Q: The target is a glycosyltransferase family 4 protein from Sutterella wadsworthensis, possibly a single domain: MSKKIILFNTLRRINQFGGMERVMCDLANYLDSKGFDITIVHCDENNNKPAYELSNEVKLVNIYCPDNKVLWNKLKCLSISQYKRHCKRACMHAKELACELKKRSEVCNLADAFICFQPESSYIVRKYISQKNASHYNDT

The starting binder is a nanobody: QVQLQESGGGLVQPGGSLRLSCAASGTGGTPILLGWYRQAPGKERELVASILTQSITFYAESVEGRFTISRDNVKNTLYLQMNSLKPEDTAMYYCRDLLSKSWGQGTQVTVSS

Computed backbone of the complex, before any changes:
């Protein structure tokens, strides 16, 4: 069976035209072209599509839950100062995000690697989701 | 703005071994997806191997079982261990950060009896 790799980017909406979003899509397309089973996990209240080209074989899993008001409010507070506070508060709300991830067993089961595009994502994966290695891009 | 510098190329007889190194430097973080490409005379550059993690690697069919890609994220260095070298492995070998599309300068490997 092909190895399963999950790309994890839940801090930002998937349709942003950022460098991190381009790198995520380029990585997903490359790994798909090499026969890996690729899933992107994101959190987007509008269920947007990626801004950059993405292979139809790459799976998208949106973990946004309208009933999780705490997670939704965190995502709305993305000014520079709110972003810094958001990073500190992310650990406080990480178990709610992990609960949403665990509801999607195909995301958590049999994944061979997680690539996390934010430090928050890396923390959630290591603590709540999997003992497998997490790697992150441009951890700032 | 990753900068890549290869080393370890040289002349070797068939059946021999070489270990290539690629030092990555720059102001960015650790590159996520690194790889080795090669270009033989008169041919286009081709992917030889790529690495995401030590357990998530890709090899071209022509080198599988003979070449091993690895990385040291503390030293920020990519390696290619080349064993059982054949004359058809003769090429300029390039290190690449596949996501930033940055290339190294290349190191020559010549396999000749």
């Amino acid at each position: 069976m092909s190895k399963k790799i999950i790309l994890f980017n839940t801090l930002r909406r998937i349709n942003q035209f950022g460098g991190m979003e381009r790198v995520m899509c380029d990585l997903a397309n490359y790994l798909d072209s090499k026969g890996f089973d690729i899933t992107i996990v994101h959190c987007d209240e509008n269920n947007n599509k990626p801004a950059y080209e993405l292979s139809n074989e790459v799976k998208l899993v949106n973990i946004y839950c309208p009933d999780n008001k705490v997670l939704w409010n965190k995502l709305k507070c993305l000014s520079i100062s709110q972003y810094k506070r958001h990073c500190k508060r992310a650990c406080m709300h990480a178990k709610e995000l992990a609960c949403e991830l665990k509801k999607r067993s195909e995301v958590c089961n049999l994944a061979d690697a997680f690539i996390c595009f934010q430090p928050e994502s890396s923390y959630i994966v290591r603590k709540y989701i999997s003992q497998k290695n997490a790697s992150h891009y441009n951890d700032t | 703005q990753v900068q890549l510098q290869e080393s370890g190329g040289g002349l070797v007889q068939p059946g021999g071994s070489l270990r290539l190194s690629c030092a990555a430097s720059g102001t960015g973080g650790t590159p996520i997806l690194l790889g080795w490409y090669r270009q033989a005379p008169g041919k286009e550059r081709e992917l030889v191997a790529s690495i995401l993690t030590q357990s998530i690697t890709f090899y071209a069919e022509s080198v599988e079982g003979r070449f091993t890609i690895s990385r040291d994220n503390v030293k920020n260095t990519l390696y290619l261990q080349m064993n059982s070298l054949k004359p058809e492995d003769t090429a300029m070998y390039y290190c690449r950060d596949l996501l930033s599309k940055s290339w190294g300068q290349g190191t020559q490997v010549t396999v000749s009896s």

How does it sit?

A: Structures and binding changes here are all computed, with no measurement to confirm them. Numbering runs sequentially along each chain. The nanobody's L33, L98 and L99 rest on a target helix carrying D26, L27 and Y30. Its S50 hydrogen-bonds to Y30, and its F58 meets K34. Binder L52 and I56 cover a hydrophobic patch of target I5, L31, F36, A113 and I115, while binder I32 reaches Y137.

Q: In the binder, T53 grazes target S135 and L98 lies against Y30. What do T53->L and L98->P do?

A: The mutant is predicted to bind far worse, and no reliable pose emerges. Proline may distort CDR3, or leucine may fit poorly beside the polar S135.

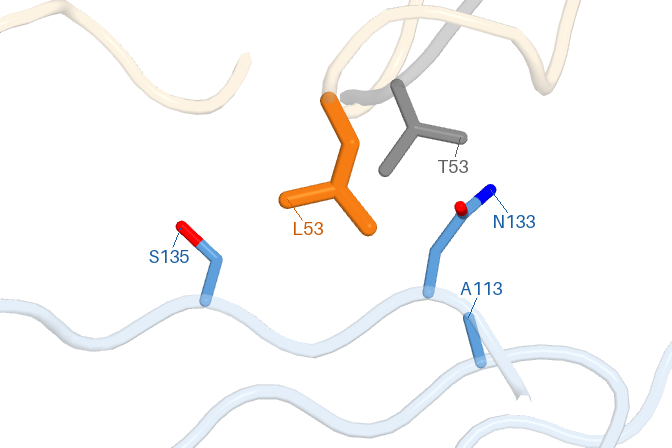
T53->L with target A113, N133 and S135; in close-ups the old side chain is gray, the new one orange and the target's residues blue. The close-ups each come from a single predicted structure, whose polar contacts are dashed; the text counts only contacts that most of the models share.

Q: What about T57->F, which replaces a faint contact with target F36, together with L98->F against Y30?

A: This pair is inferior by the score. Both phenylalanines keep the old contacts, and binder I56 gains D112 while L99 loses D26. The rings seem to add bulk without useful packing.

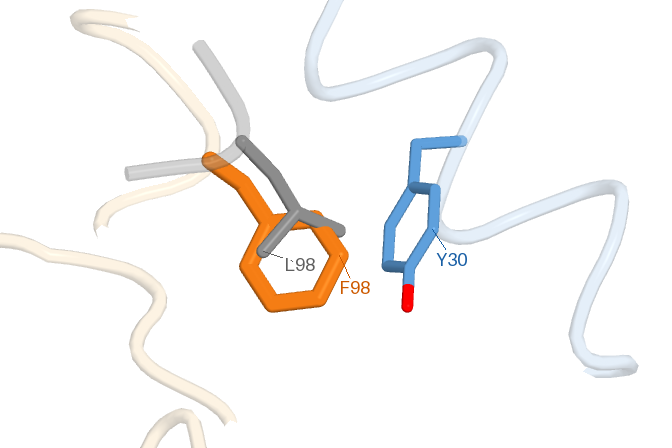
L98->F with target Y30.

Q: Binder F58 leans on target K34, and L98 on Y30. How do F58->W and L98->I fare?

A: The mutant is predicted to bind better and becomes the template. The partners are unchanged. Tryptophan's broader ring may cover more of the lysine, though the isoleucine could equally be responsible.

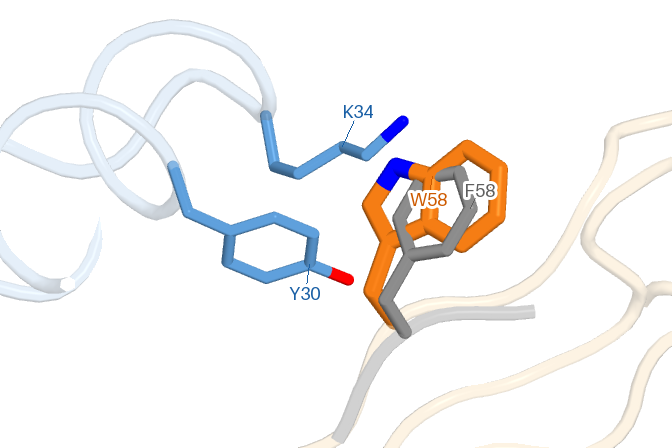
F58->W with target Y30 and K34.

Q: Neither Q54 nor S100 of the binder touches the target steadily. What comes of Q54->E and S100->T?

A: Predicted binding is about the same, so the template stays. Neither new residue finds a lasting partner, which probably explains why.

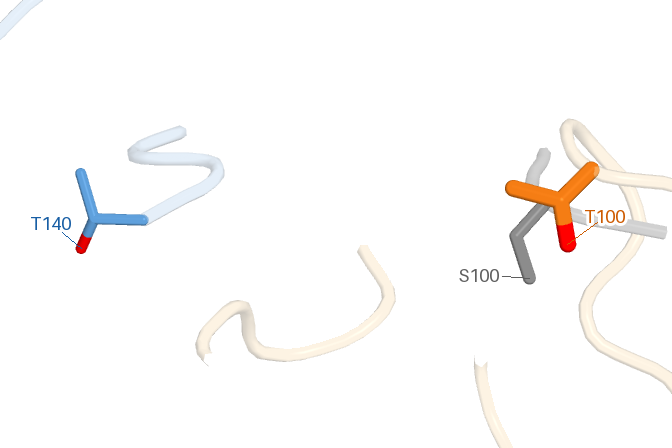
S100->T with target T140.

Q: Binder S50 hydrogen-bonds to Y30, and I56 contacts I5, F36 and A113. What happens with S50->D and I56->V?

A: A much weaker binder is expected. Aspartate keeps the hydrogen bond and presses against Y30, but valine retains only F36. A partly buried charge, thinner hydrophobic packing or both could be the cost.

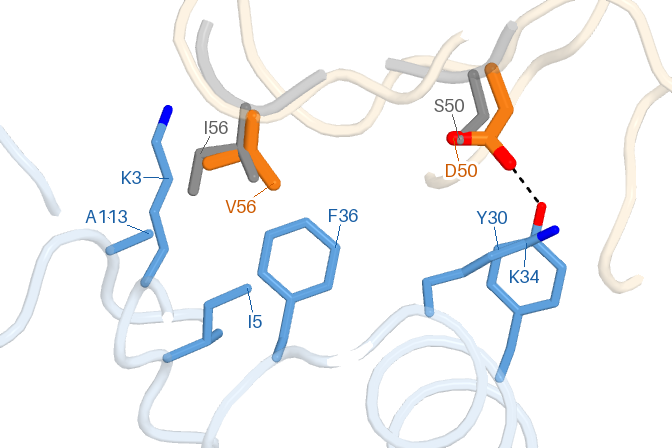
I56->V and S50->D with target K3, I5, Y30, K34, F36 and A113.

Q: Binder S55 now only brushes target K3, and I98 sits on Y30. What of S55->N and I98->M?

A: The mutant is superior by the score and takes over as template. N55 has no steady partner, and M98 stays on Y30. Elsewhere, binder I32 gains I115, Q54 gains A113 and T53 hydrogen-bonds to S135, although L99 loses D26. The loops may settle more closely onto the target's strands, but neither substitution can be credited alone.

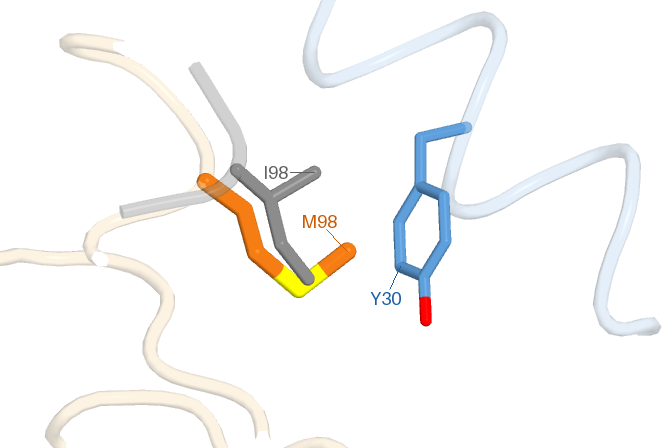
I98->M with target Y30.

Q: Binder T27 in CDR1 makes glancing contact with target T140. What does T27->N do?

A: The prediction is essentially unchanged, and the template is kept. Asparagine makes no stable contact, suggesting that this edge position contributes little.

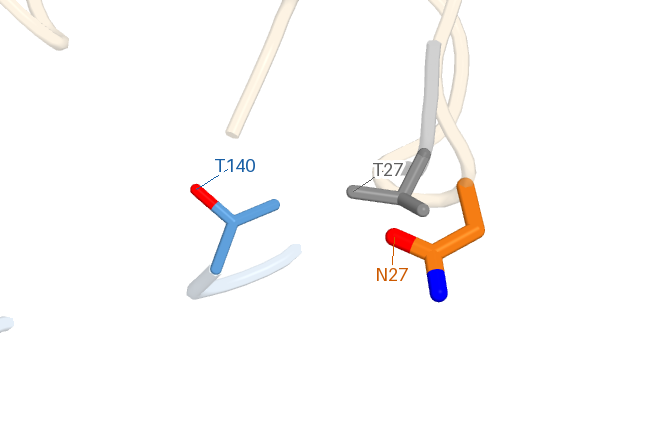
T27->N with target T140.

Q: Binder L33 rests on L27 and Y30, and L52 currently on I5. How do L33->M and L52->Y turn out?

A: By the score, they are far inferior. The nanobody cannot be placed with confidence. Tyrosine may be too large or polar for the hydrophobic patch, though methionine could contribute.

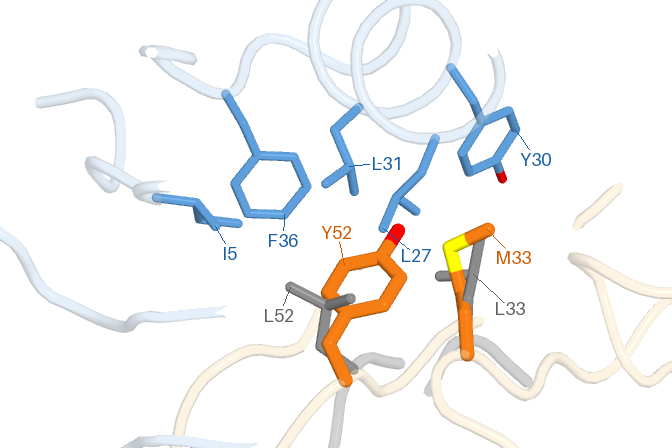
L52->Y and L33->M with target I5, L27, Y30, L31 and F36.

Q: In this template, binder Q54 contacts A113 and N133, and hydrogen-bonds to S135 and the backbones of F114 and N133. What about Q54->I?

A: This mutant is expected to be a stronger binder and is the new template. Isoleucine gives up those hydrogen bonds but nestles against A113, I115, N133, A134 and S135. Binder I32 adds L27, L52 regains I115 and S50 packs against Y30, while I56 loses D112. Burying a nonpolar side chain here seems worth more than hydrogen bonds that water could also supply.

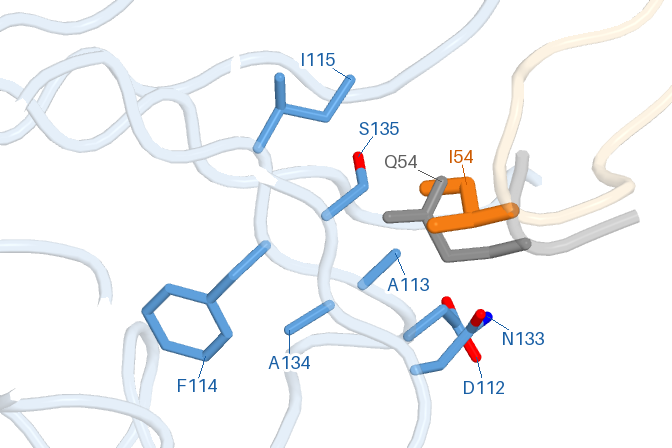
Q54->I with target D112, A113, F114, I115, N133, A134 and S135.

Q: Binder I32 spans L27, I115 and Y137, and I54 covers those strand residues. What follows from I32->L with the reversal I54->Q?

A: The mutant is predicted to bind worse. L32 keeps only I115, and Q54 holds no steady contact. Undoing the isoleucine at 54 probably explains at least part of the drop, leaving the leucine's share uncertain.

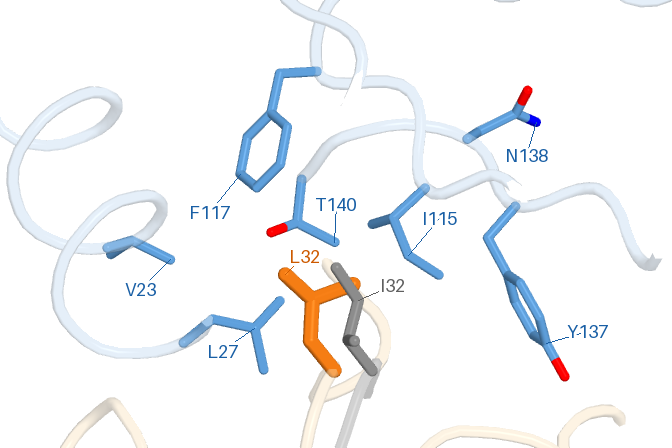
I32->L with target V23, L27, I115, F117, Y137, N138 and T140.

Q: Binder S50 both hydrogen-bonds to Y30 and packs against it. What does S50->V do alone?

A: It is expected to make a far weaker binder, with no dependable pose. Valine cannot form that hydrogen bond, and its branched side chain may crowd the tyrosine.

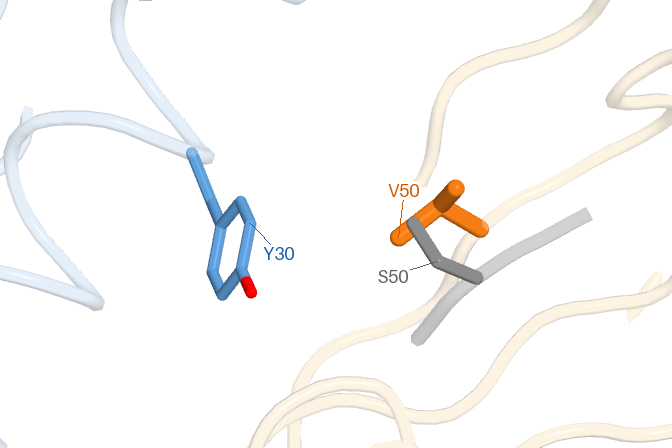
S50->V with target Y30.

Q: Binder L52 now touches L31 and I115, while L99 lies along V23, D26 and L27. What about L52->E and L99->A?

A: The pair is far inferior by the score, and the pose becomes uncertain. Glutamate would put a charge among hydrophobic residues, and alanine would cover less of the helix. Either might be enough.

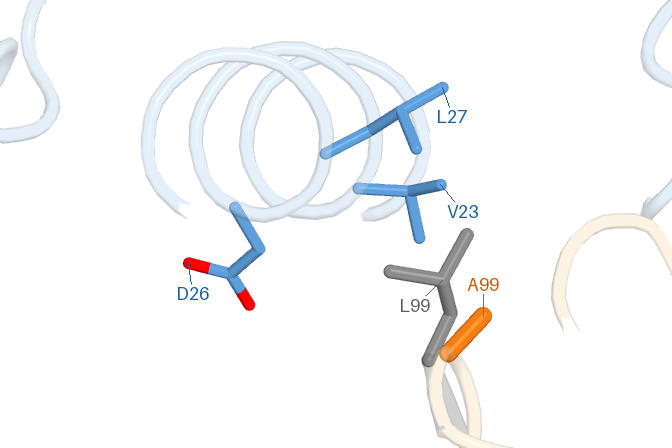
L99->A with target V23, D26 and L27, the mutant laid onto the template's pose.

Q: How do L33->V and S50->I fare, replacing the leucine against L27 and Y30 and the serine bonded to Y30?

A: The mutant is predicted to bind much worse. V33 scarcely reaches its partners, and I50 contacts K34 instead of Y30. Binder framework residue L47 also loses Y30, L52 loses I115 and L99 loses D26. The grip around the tyrosine appears to loosen.

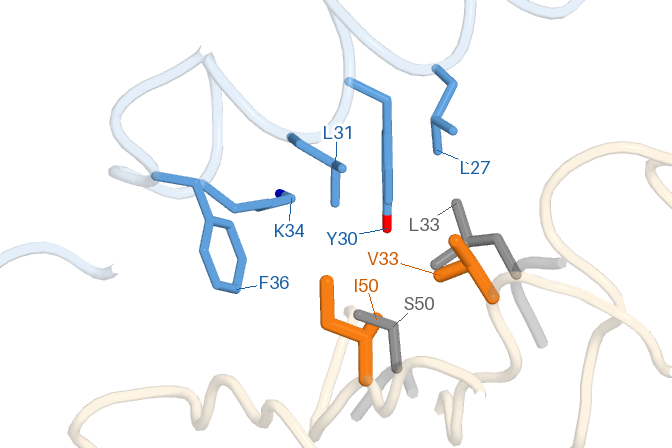
S50->I and L33->V with target L27, Y30, L31, K34 and F36.

Q: What about S50->G at that Y30 contact, with L52->I against L31 and I115?

A: The expected result is a much weaker binder. G50 has no steady contact, and I52 only skims I5, I115 and S135. Binder W58 gains Y30 as L47 loses it, T53 bonds to N133 instead of S135, and I54 loses A134. Removing the hydroxyl or moving the leucine's branch point may unsettle CDR2.

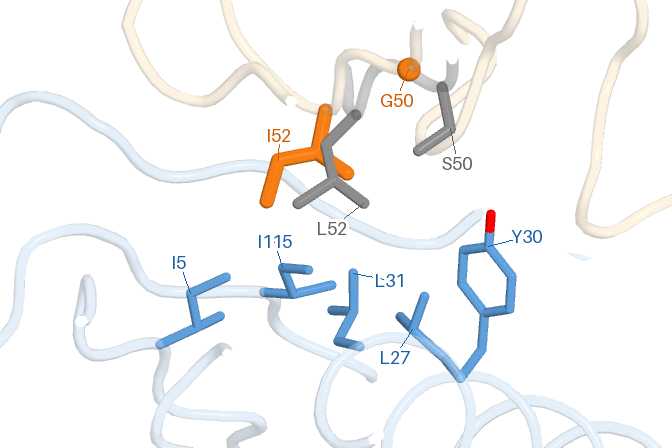
L52->I and S50->G with target I5, L27, Y30, L31 and I115.

Q: And L52->Y by itself, in place of the leucine against L31 and I115?

A: It is far inferior by the score and yields no trustworthy pose. Tyrosine alone is therefore enough to cause a large drop, probably because this site needs leucine's particular shape and nonpolar surface.

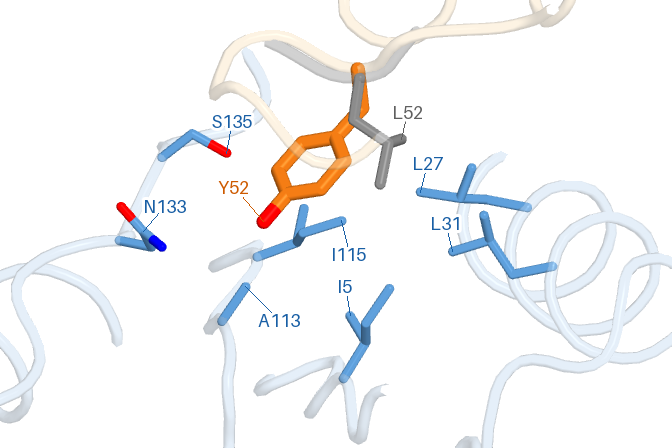
L52->Y with target I5, L27, L31, A113, I115, N133 and S135.

Q: Which design is best overall?

A: The template reached with Q54->I, which also carries S55->N, F58->W and L98->M relative to the start. It is predicted to bind far better than the starting nanobody, with a confidently modelled interface.

Its sequence is: QVQLQESGGGLVQPGGSLRLSCAASGTGGTPILLGWYRQAPGKERELVASILTINITWYAESVEGRFTISRDNVKNTLYLQMNSLKPEDTAMYYCRDMLSKSWGQGTQVTVSS

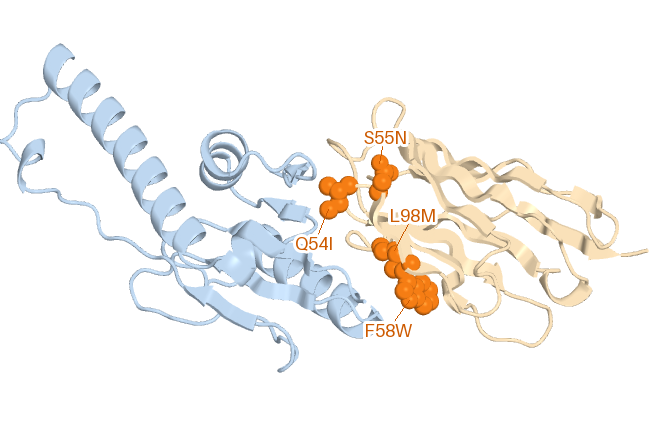
The whole final complex, with the target pale blue, the binder pale orange and side chains that differ from the start as orange spheres.

Q: What does this target want from a binder?

A: The predictions favor nonpolar coverage of its helix and neighboring strands, with a few well-placed hydrogen bonds. Target Y30 is the hub, ringed by binder L33, L47, S50 and M98. Position 50 appears to need a small, uncharged hydrogen-bonding side chain. Binder L99 extends along the helix to V23, and an aromatic residue at 58 suits K34.

Toward the strands, the predictions favor leucine at binder position 52 against L31 and I115, and isoleucine at 54 against A113, I115 and N133 through S135. Binder I32 bridges helix and strand, I56 covers K3, I5 and F36, and T53 hydrogen-bonds to S135. Positions 27 and 100 tolerate the modest polar changes tried.

The clearest things to avoid are valine at 50 and tyrosine at 52. Charge at either position, other replacements there, shorter side chains at 33, 56 or 99, and proline or phenylalanine at 98 also look unfavorable, though each appears only alongside another substitution.